# Shaping a minibinder against a GIY-YIG nuclease family protein

The starting design was a 93-residue minibinder that rested two helices and their connecting loop against a GIY-YIG nuclease family protein from the Patescibacteria group, possibly a single domain of it.

Target sequence: MKYTVYVVRNRERNKIYIGYTSNLIKRLARHNKELPGKKSSFTSKMNGHWEVAYSEDHSTIEEAMAREKYLKSYRGRAFIKKIIGQ

Starting design: SREVAELVKYYLRYLVSSIEDIDPEDPKDLAGFVEDNIELVIERVEELGYDARKLRRFLRRFKRAGKKIKPEDAREVLEEFARELRELIEEIQ

Folding the sequences together gives this model.
Amino acid sequence: MKYTVYVVRNRERNKIYIGYTSNLIKRLARHNKELPGKKSSFTSKMNGHWEVAYSEDHSTIEEAMAREKYLKSYRGRAFIKKIIGQ
Amino acid sequence: SREVAELVKYYLRYLVSSIEDIDPEDPKDLAGFVEDNIELVIERVEELGYDARKLRRFLRRFKRAGKKIKPEDAREVLEEFARELRELIEEIQ
């Protein structure tokens, strides 16, 4: 099973979230309140305020947990700012 | 086994940190992301053959609370869930 460690950004609220999932596209769509089979246009879905700023894949949940913990640390957040700001 | 129980405790301690990291100023969106982390941990616990019924009840309650959580209540509600999870950890032998 694949575990994706991700950084998602809400530009409107100037917020980021760091997490992991087994299906990033599906989880992001649910957080942006996209409903299966009844979603309207692409623009309404993508304007749901959260977008992927960074992602990487890992083969075990333990690797994903360790990486997420690092990304949430002071050094990891500095890394994220560099990637997002660039 | 003892090895499985120690892994489960490790995963649950990780979840406590995830809940404690939720920004109380915007708890609904962030609680939703943490729900995903909780579900993946529970699936892993089940794959190890460990009884996850209490964890599944915890997730249901967390989901219900997250749908209606307000910023003014968020710190207390999230601290209660973190404390409940710590109590589950203490029950693991």
């Amino acid at each position: 099973m694949k575990y994706t460690v991700y950084v998602v950004r809400n530009r409107e609220r100037n917020k980021i979230y760091i997490g992991y999932t087994s299906n990033l596209i599906k989880r992001l769509a649910r957080h942006n309140k996209e409903l299966p089979g009844k979603k309207s246009s692409f623009t309404s879905k993508m304007n749901g305020h959260w977008e992927v700023a960074y992602s990487e894949d890992h083969s075990t949940i333990e690797e994903a947990m360790a990486r997420e913990k690092y990304l949430k640390s002071y050094r990891g957040r500095a890394f994220i700012k560099k990637i997002i700001g660039q | 086994s003892r090895e499985v129980a120690e892994l489960v405790k490790y995963y649950l301690r990780y979840l406590v940190s995830s809940i404690e990291d939720i920004d109380p100023e915007d708890p609904k969106d962030l609680a939703g992301f943490v729900e995903d982390n909780i579900e993946l941990v529970i699936e892993r616990v089940e794959e190890l053959g460990y009884d996850a019924r209490k964890l599944r009840r915890f997730l249901r309650r967390f989901k219900r609370a997250g749908k209606k959580i307000k910023p003014e209540d968020a710190r207390e509600v999230l601290e209660e869930f973190a404390r409940e999870l710590r109590e589950l950890i203490e029950e693991i032998q």

On binder helix 1, Tyr11 and Tyr14 lay against a target helix carrying Ile61, Glu62, Met65 and Glu68. Binder helix 2 ran across the target's strands, with Phe33 nestled among target Val8, Tyr17, His31 and Trp50. Near the loop, binder Asp26 and Asp29 paired with target Arg13.

Every structure and outcome here reflects how a prediction model saw the interface, and none was measured in a lab. Each design was made from the running best and compared with it, and all substitutions were in the binder.

## The helices around target Tyr20 and Thr21

The first design, Asp36Phe, came out far behind in the prediction. The aspartate had hydrogen-bonded to target Thr21 and formed a salt bridge with target Arg27. Phenylalanine can do neither, and the model could not place this binder with confidence. A bulky, nonpolar ring probably suited this polar spot poorly.

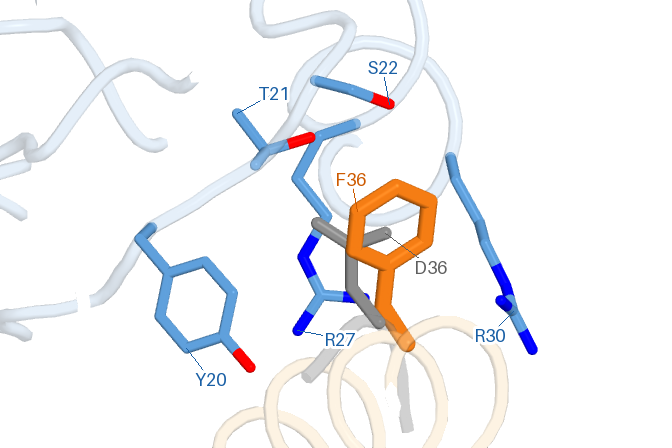
Asp36Phe near target Thr21 and Arg27, with the old side chain in gray, the new one in orange and target residues in blue. The close-ups each come from a single predicted structure, whose polar contacts are dashed; the discussion ignores those that don't recur across predictions.

Tyr14Phe was predicted to be very damaging. The tyrosine had leaned on target Tyr20 and Met65 while hydrogen-bonding to target Glu68. No reliable pose emerged, but since the substitution removed only the hydroxyl, the polar link to that glutamate was the likely loss.

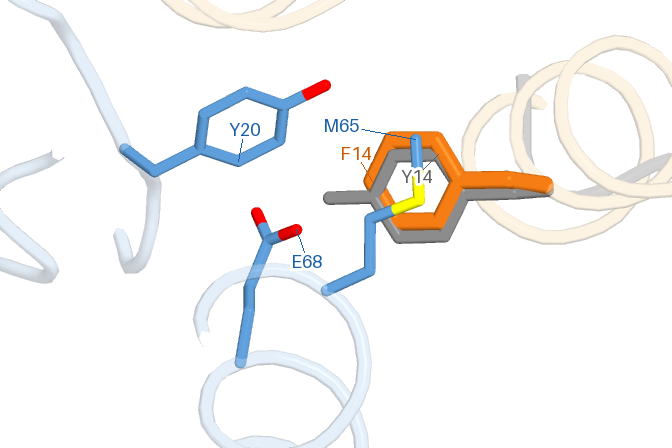
Tyr14Phe laid onto the earlier design's pose, with target Tyr20, Met65 and Glu68.

With Leu40Asp, predicted affinity fell sharply. The leucine had covered target Tyr20 and Thr21, and the variant's placement was uncertain. A short carboxylate offers little nonpolar surface and is costly to strip of water, which may explain the drop.

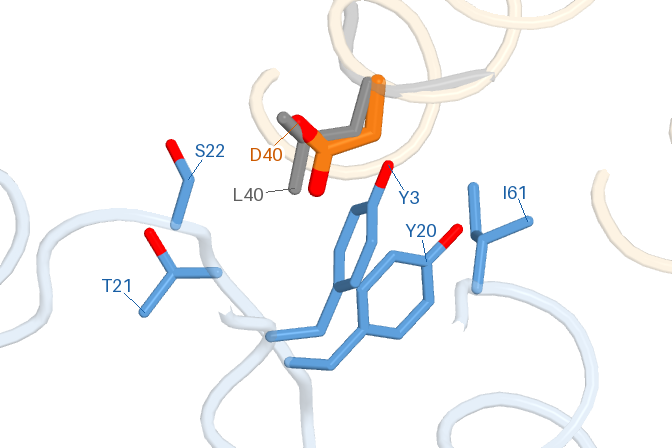
Leu40Asp superposed on the earlier design's pose, beside target Tyr20 and Thr21.

The predicted effect of Arg44Glu was strongly negative, again without a trustworthy pose. The arginine had rested against target Ile61. Glutamate shortened the side chain and reversed its charge in the neighborhood of target Glu62, so repulsion was a plausible cause.

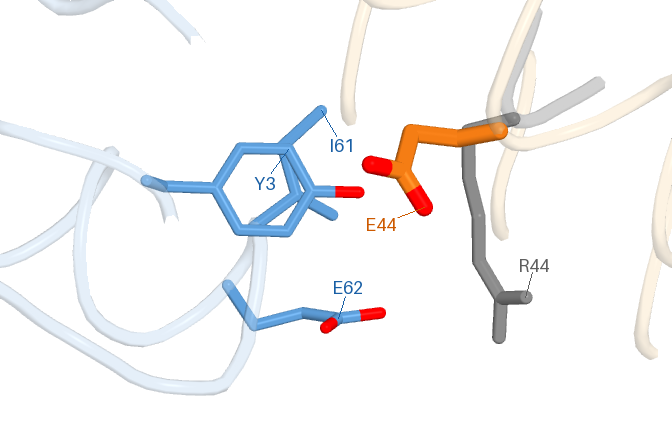
Arg44Glu laid onto the earlier design's pose, near target Tyr3, Ile61 and Glu62.

A design combining Gly32Glu and Leu40Pro came out far behind in the prediction. The glycine had only grazed target Arg27 and His31, whereas the leucine had sat against target Tyr20 and Thr21. Glutamate added bulk and proline tends to disturb a helix, but with two changes and no dependable pose, the blame could not be divided.

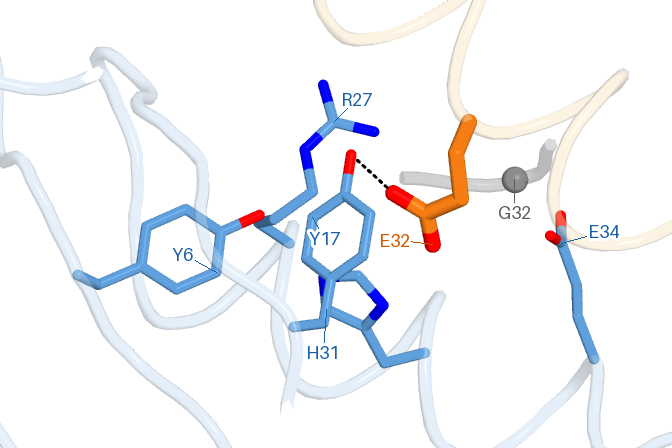
Gly32Glu, from the design that also carried Leu40Pro, near target Arg27 and His31.

Asp36Ser lowered predicted affinity. The serine still touched target Arg27 and hydrogen-bonded to it, but the salt bridge and the bond to target Thr21 were gone. Together with the larger drop for phenylalanine, this suggested that polarity helped here and a carboxylate helped more. The starting design remained the running best.

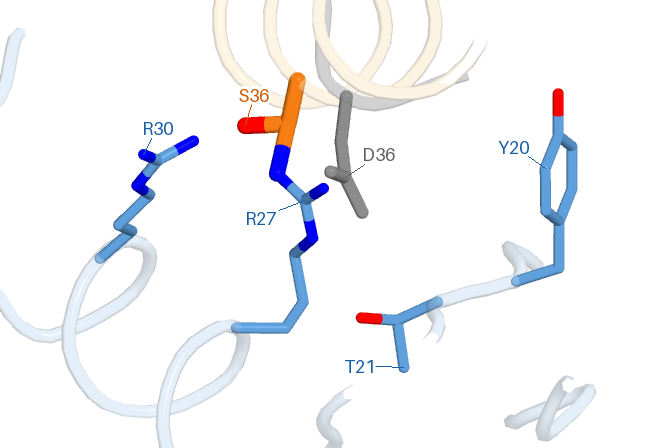
Asp36Ser with target Thr21, Arg27 and Arg30.

## The faces around target Tyr17, His31 and Glu68

Leu30Glu came out ahead in the prediction and became the running best. Like the leucine, the glutamate lay against target Tyr17, and nearby binder Asp29 gained a hydrogen bond to target His31. Glutamate's methylene groups could presumably preserve the packing while its charge suited a surface bearing target Arg13 and Lys15, although no new salt bridge appeared at this stage.

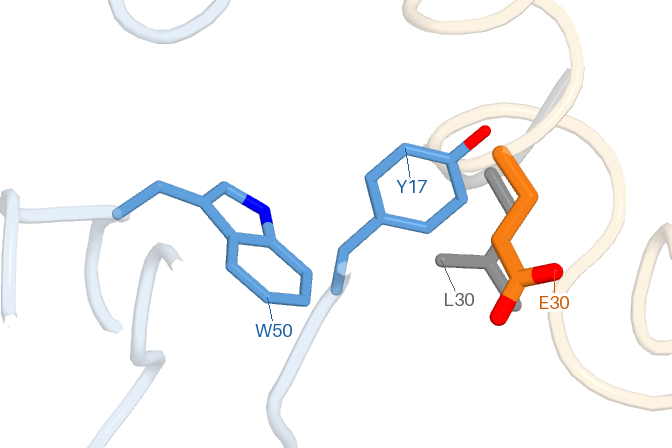
Leu30Glu beside target Tyr17 and Trp50.

Tyr14Lys was predicted to be severely damaging. The lysine formed a salt bridge with target Glu68, but it gave up the tyrosine's packing on target Tyr20 and Met65 and came close to the like charge of target Lys72. The binder also adopted a different pose. Apparently an ion pair could not make up for that snug fit.

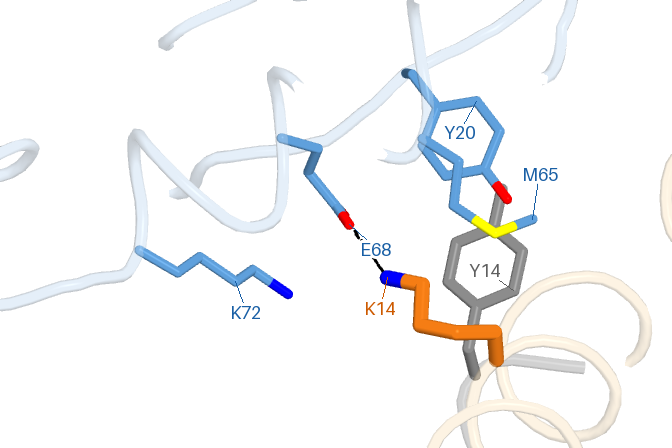
Tyr14Lys, with the old binder laid onto the new pose, among target Tyr20, Met65, Glu68 and Lys72.

For Gly32Ser the predicted effect was positive, and it joined Glu30 in the running best. Where glycine had hardly reached the target, serine hydrogen-bonded to target His31. Binder Tyr14 also gained a bond to the backbone of target Met65, while binder Arg44 eased away from target Ile61. A hydroxyl seemed small enough to fit and just long enough to reach the histidine.

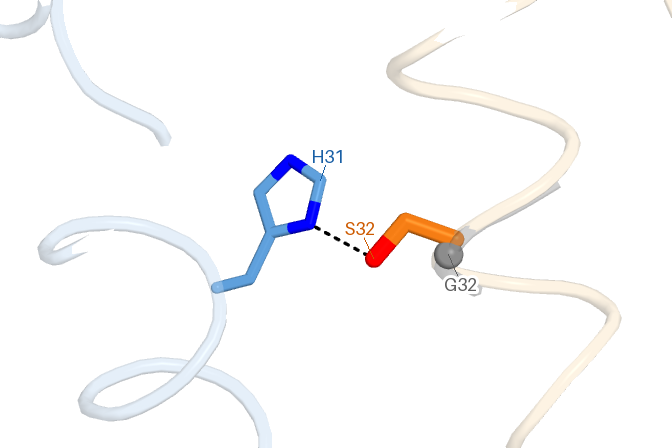
Gly32Ser next to target His31.

Predicted affinity fell with Phe33Leu. The leucine kept contact with target Tyr17 and His31 but left target Trp50 and met target Arg27 and Arg30 instead. New salt bridges formed elsewhere, yet binder Asp29 lost its pairing with target Arg13. The flat ring probably filled this aromatic pocket better and held the neighboring residues in register.

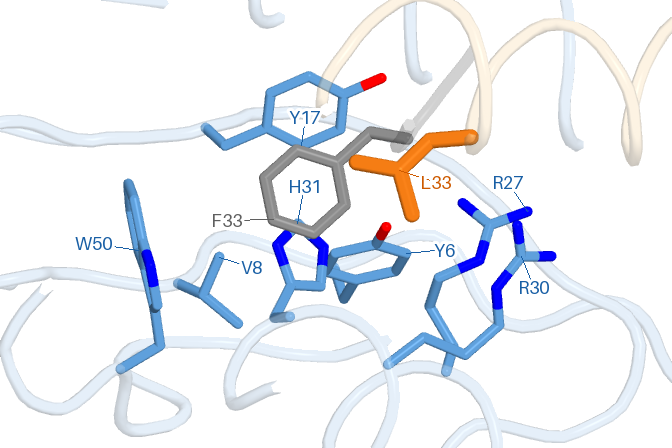
Phe33Leu among target Tyr17, Arg27, Arg30, His31 and Trp50.

## Along helix 2 and across to helix 1

Asp29Asn together with Arg44Asn came out far behind in the prediction. Asp29 had paired with target Arg13 and both packed against and hydrogen-bonded to target His31 and Trp50, whereas Asn29 merely brushed the arginine. Asn44, replacing an arginine that by now scarcely touched target Ile61, packed on that residue and hydrogen-bonded to target Tyr3. The contacts pointed to position 29, though neither substitution was tested alone.

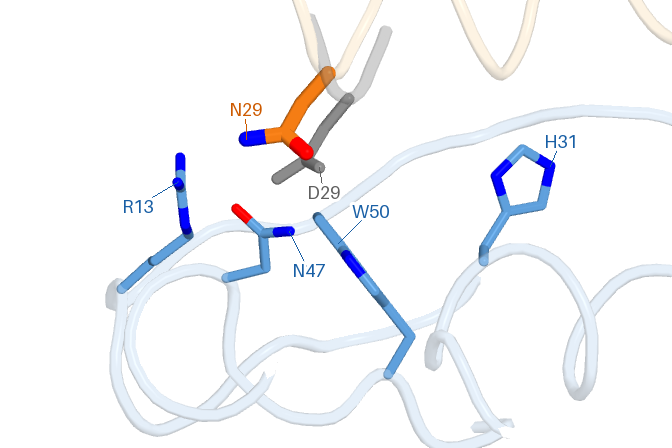
Asp29Asn, from the design that also carried Arg44Asn, with target Arg13, His31 and Trp50.

Leu40Pro, this time by itself, was predicted to be damaging. Proline retained the contact with target Tyr20 but not the one with target Thr21. Binder Asp36 traded its hydrogen bond to that threonine for one to target His31, which binder Asp29 released. This suggested a disturbed helix, as expected of a residue with no backbone NH. The running best had changed since the earlier proline design, so the two could not be compared directly.

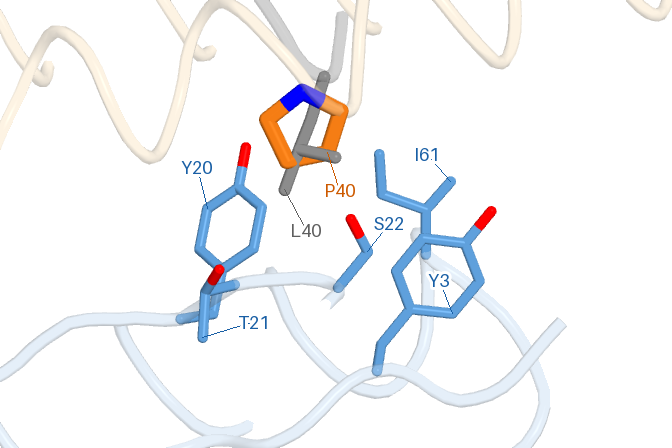
Leu40Pro near target Tyr20, Thr21 and Ile61.

Asp29His sent predicted affinity steeply down. The histidine made no lasting contact with the target, forfeiting the aspartate's links to target Arg13, His31 and Trp50, and binder Asp36 lost its bond to target Thr21. This single substitution supported the inference that the site favored a compact, negatively charged group.

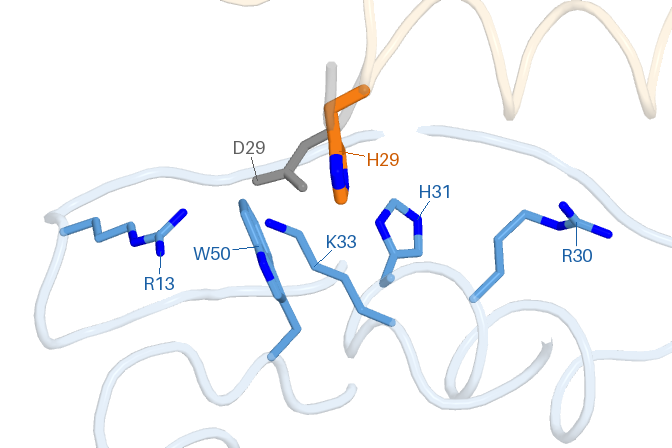
Asp29His with target Arg13, His31 and Trp50.

The predicted effect of Ser32Arg was negative. Arginine only skimmed target His31, where serine had made a hydrogen bond, and binder Asp29 lost its hold on the same histidine. A long, positive side chain was probably a poor match for a spot close to target Arg27 and Arg30.

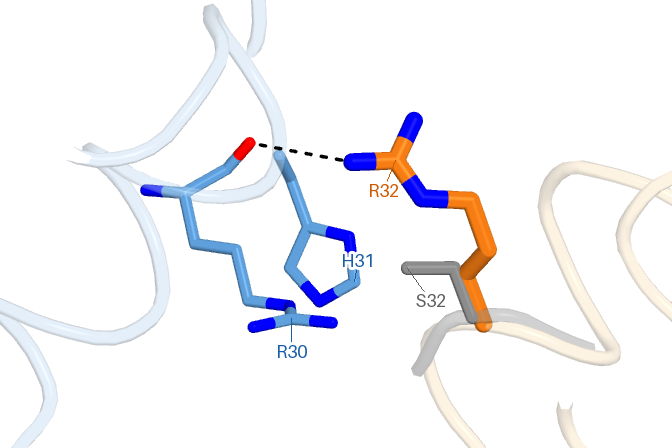
Ser32Arg beside target Arg30 and His31.

The design with Tyr11His and Asp29Glu came out behind in the prediction. His11 preserved the tyrosine's hydrogen bond to target Glu62 and its packing on target Glu62 and Met65, but no longer reached target Ile61. Glu29 kept only the bond to target Trp50, losing target Arg13 and His31 despite its unchanged charge. A new salt bridge from binder Arg44 to target Glu62 did not compensate, and either substitution could have caused the decline.

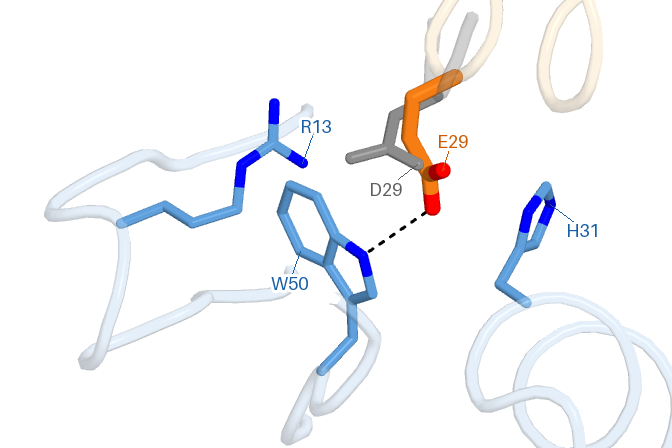
Asp29Glu, from the design that also carried Tyr11His, near target Arg13, His31 and Trp50.

Leu15Met was predicted to be highly damaging. The leucine had only lightly touched target Tyr20, and methionine made no persistent target contact, so the local change hardly explained the size of the drop. Binder Asp29 lost target His31, while binder Glu35 and Asp36 paired with target Arg30. Perhaps the leucine had helped set the packing between the binder's own helices.

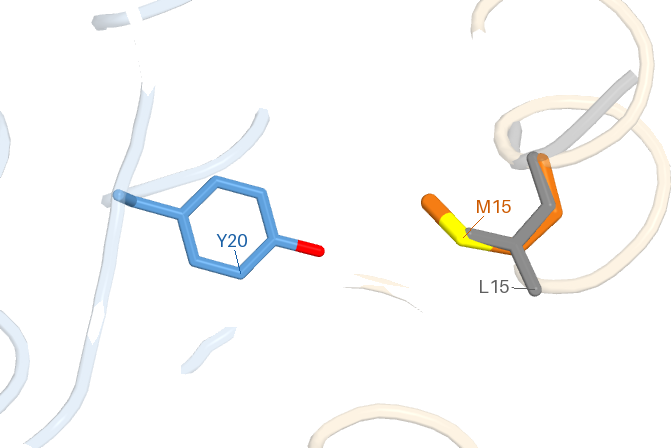
Leu15Met next to target Tyr20.

## Around target Glu68 and Lys15

With Tyr14Asn and Asn37Lys together, predicted affinity rose, and both substitutions entered the running best. Asn14 lost the tyrosine's bond to the backbone of target Met65, but still packed on target Tyr20 and Met65 and hydrogen-bonded to target Tyr20 and Glu68. Lys37 kept the asparagine's contact with target Tyr20 and added a hydrogen bond to target Tyr17 and a salt bridge to target Glu68, despite lying near target Lys72. Binder Asp21 now paired with that target lysine, and binder Tyr10 met target Met65.

The smaller residue at position 14 may have opened a path for Lys37, but neither substitution could be credited alone. Unlike phenylalanine or lysine at position 14, asparagine supplied both packing and a hydrogen bond to target Glu68.

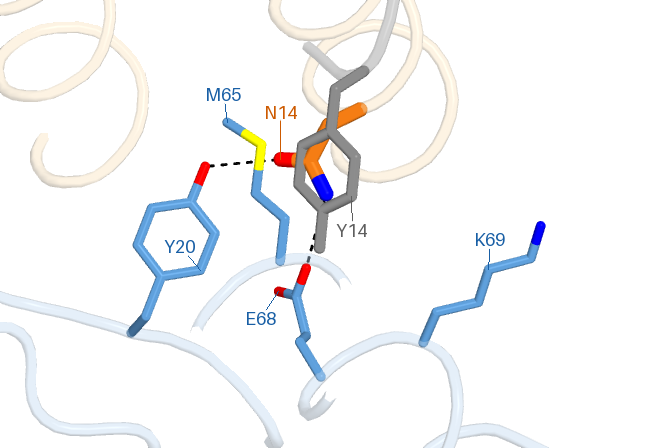
Tyr14Asn, from the design that also carried Asn37Lys, with target Tyr20, Met65 and Glu68.

Glu30Arg combined with Val41Thr had a negative predicted effect. In the running best, Glu30 had formed a salt bridge with target Lys15. Arginine still lay on target Tyr17 and hydrogen-bonded to the backbone of target Ile16, but it put a positive charge beside the lysine, which binder Asp26 also let go. Thr41 grazed only target Tyr20, where valine had also brushed target Ile61 and Met65. Charge reversal was the likelier cause, though it was not isolated.

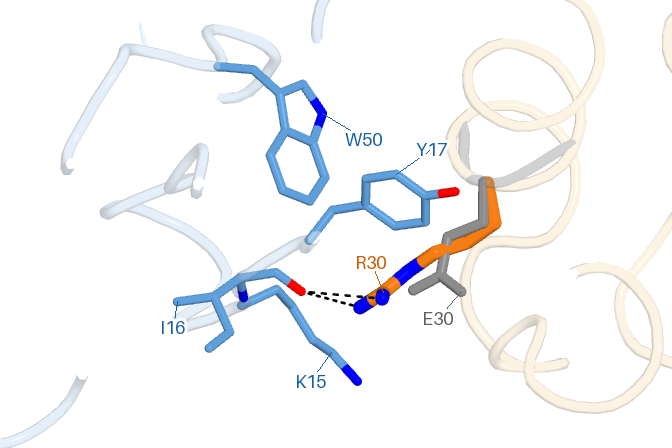
Glu30Arg, from the design that also carried Val41Thr, beside target Lys15, Ile16 and Tyr17.

## The whole interface

The best design overall carried Tyr14Asn, Leu30Glu, Gly32Ser and Asn37Lys. It came out far ahead of the starting design in the prediction, with a confidently modelled interface.

Final design: SREVAELVKYYLRNLVSSIEDIDPEDPKDEASFVEDKIELVIERVEELGYDARKLRRFLRRFKRAGKKIKPEDAREVLEEFARELRELIEEIQ

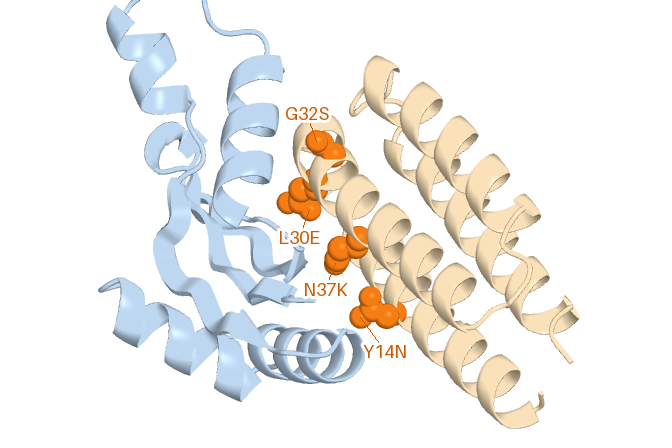
The final complex, with the target in pale blue, the binder in pale orange and the side chains that differ from the start as orange spheres.

The predictions favored a well-packed center: an aromatic ring at binder position 33 among target Val8, Tyr17, His31 and Trp50, and leucine at 40 over target Tyr20 and Thr21. The best design also retained Tyr11 against target Ile61, Glu62 and Met65, Arg44 on target Ile61, and Leu15 despite its minimal contact.

Toward target Arg13 and Lys15, the predictions favored acidic binder residues, with Asp23, Asp26, Asp29 and Glu30 forming salt bridges. Aspartate was preferred at 29 and also at 36, facing target Thr21 and Arg27, while position 32 did best with a small hydroxyl for target His31. Around target Tyr20 and Glu68, the favored arrangement was a neutral hydrogen-bond donor at 14 that also packed, accompanied by lysine at 37.

The predictions argued against removing the carboxylates at binder positions 29 and 36, placing acids at 40 or 44, or putting proline at 40. They also disfavored phenylalanine or lysine at 14, methionine at 15, and arginine at 32 and probably at 30, where it faced an already positive part of the target.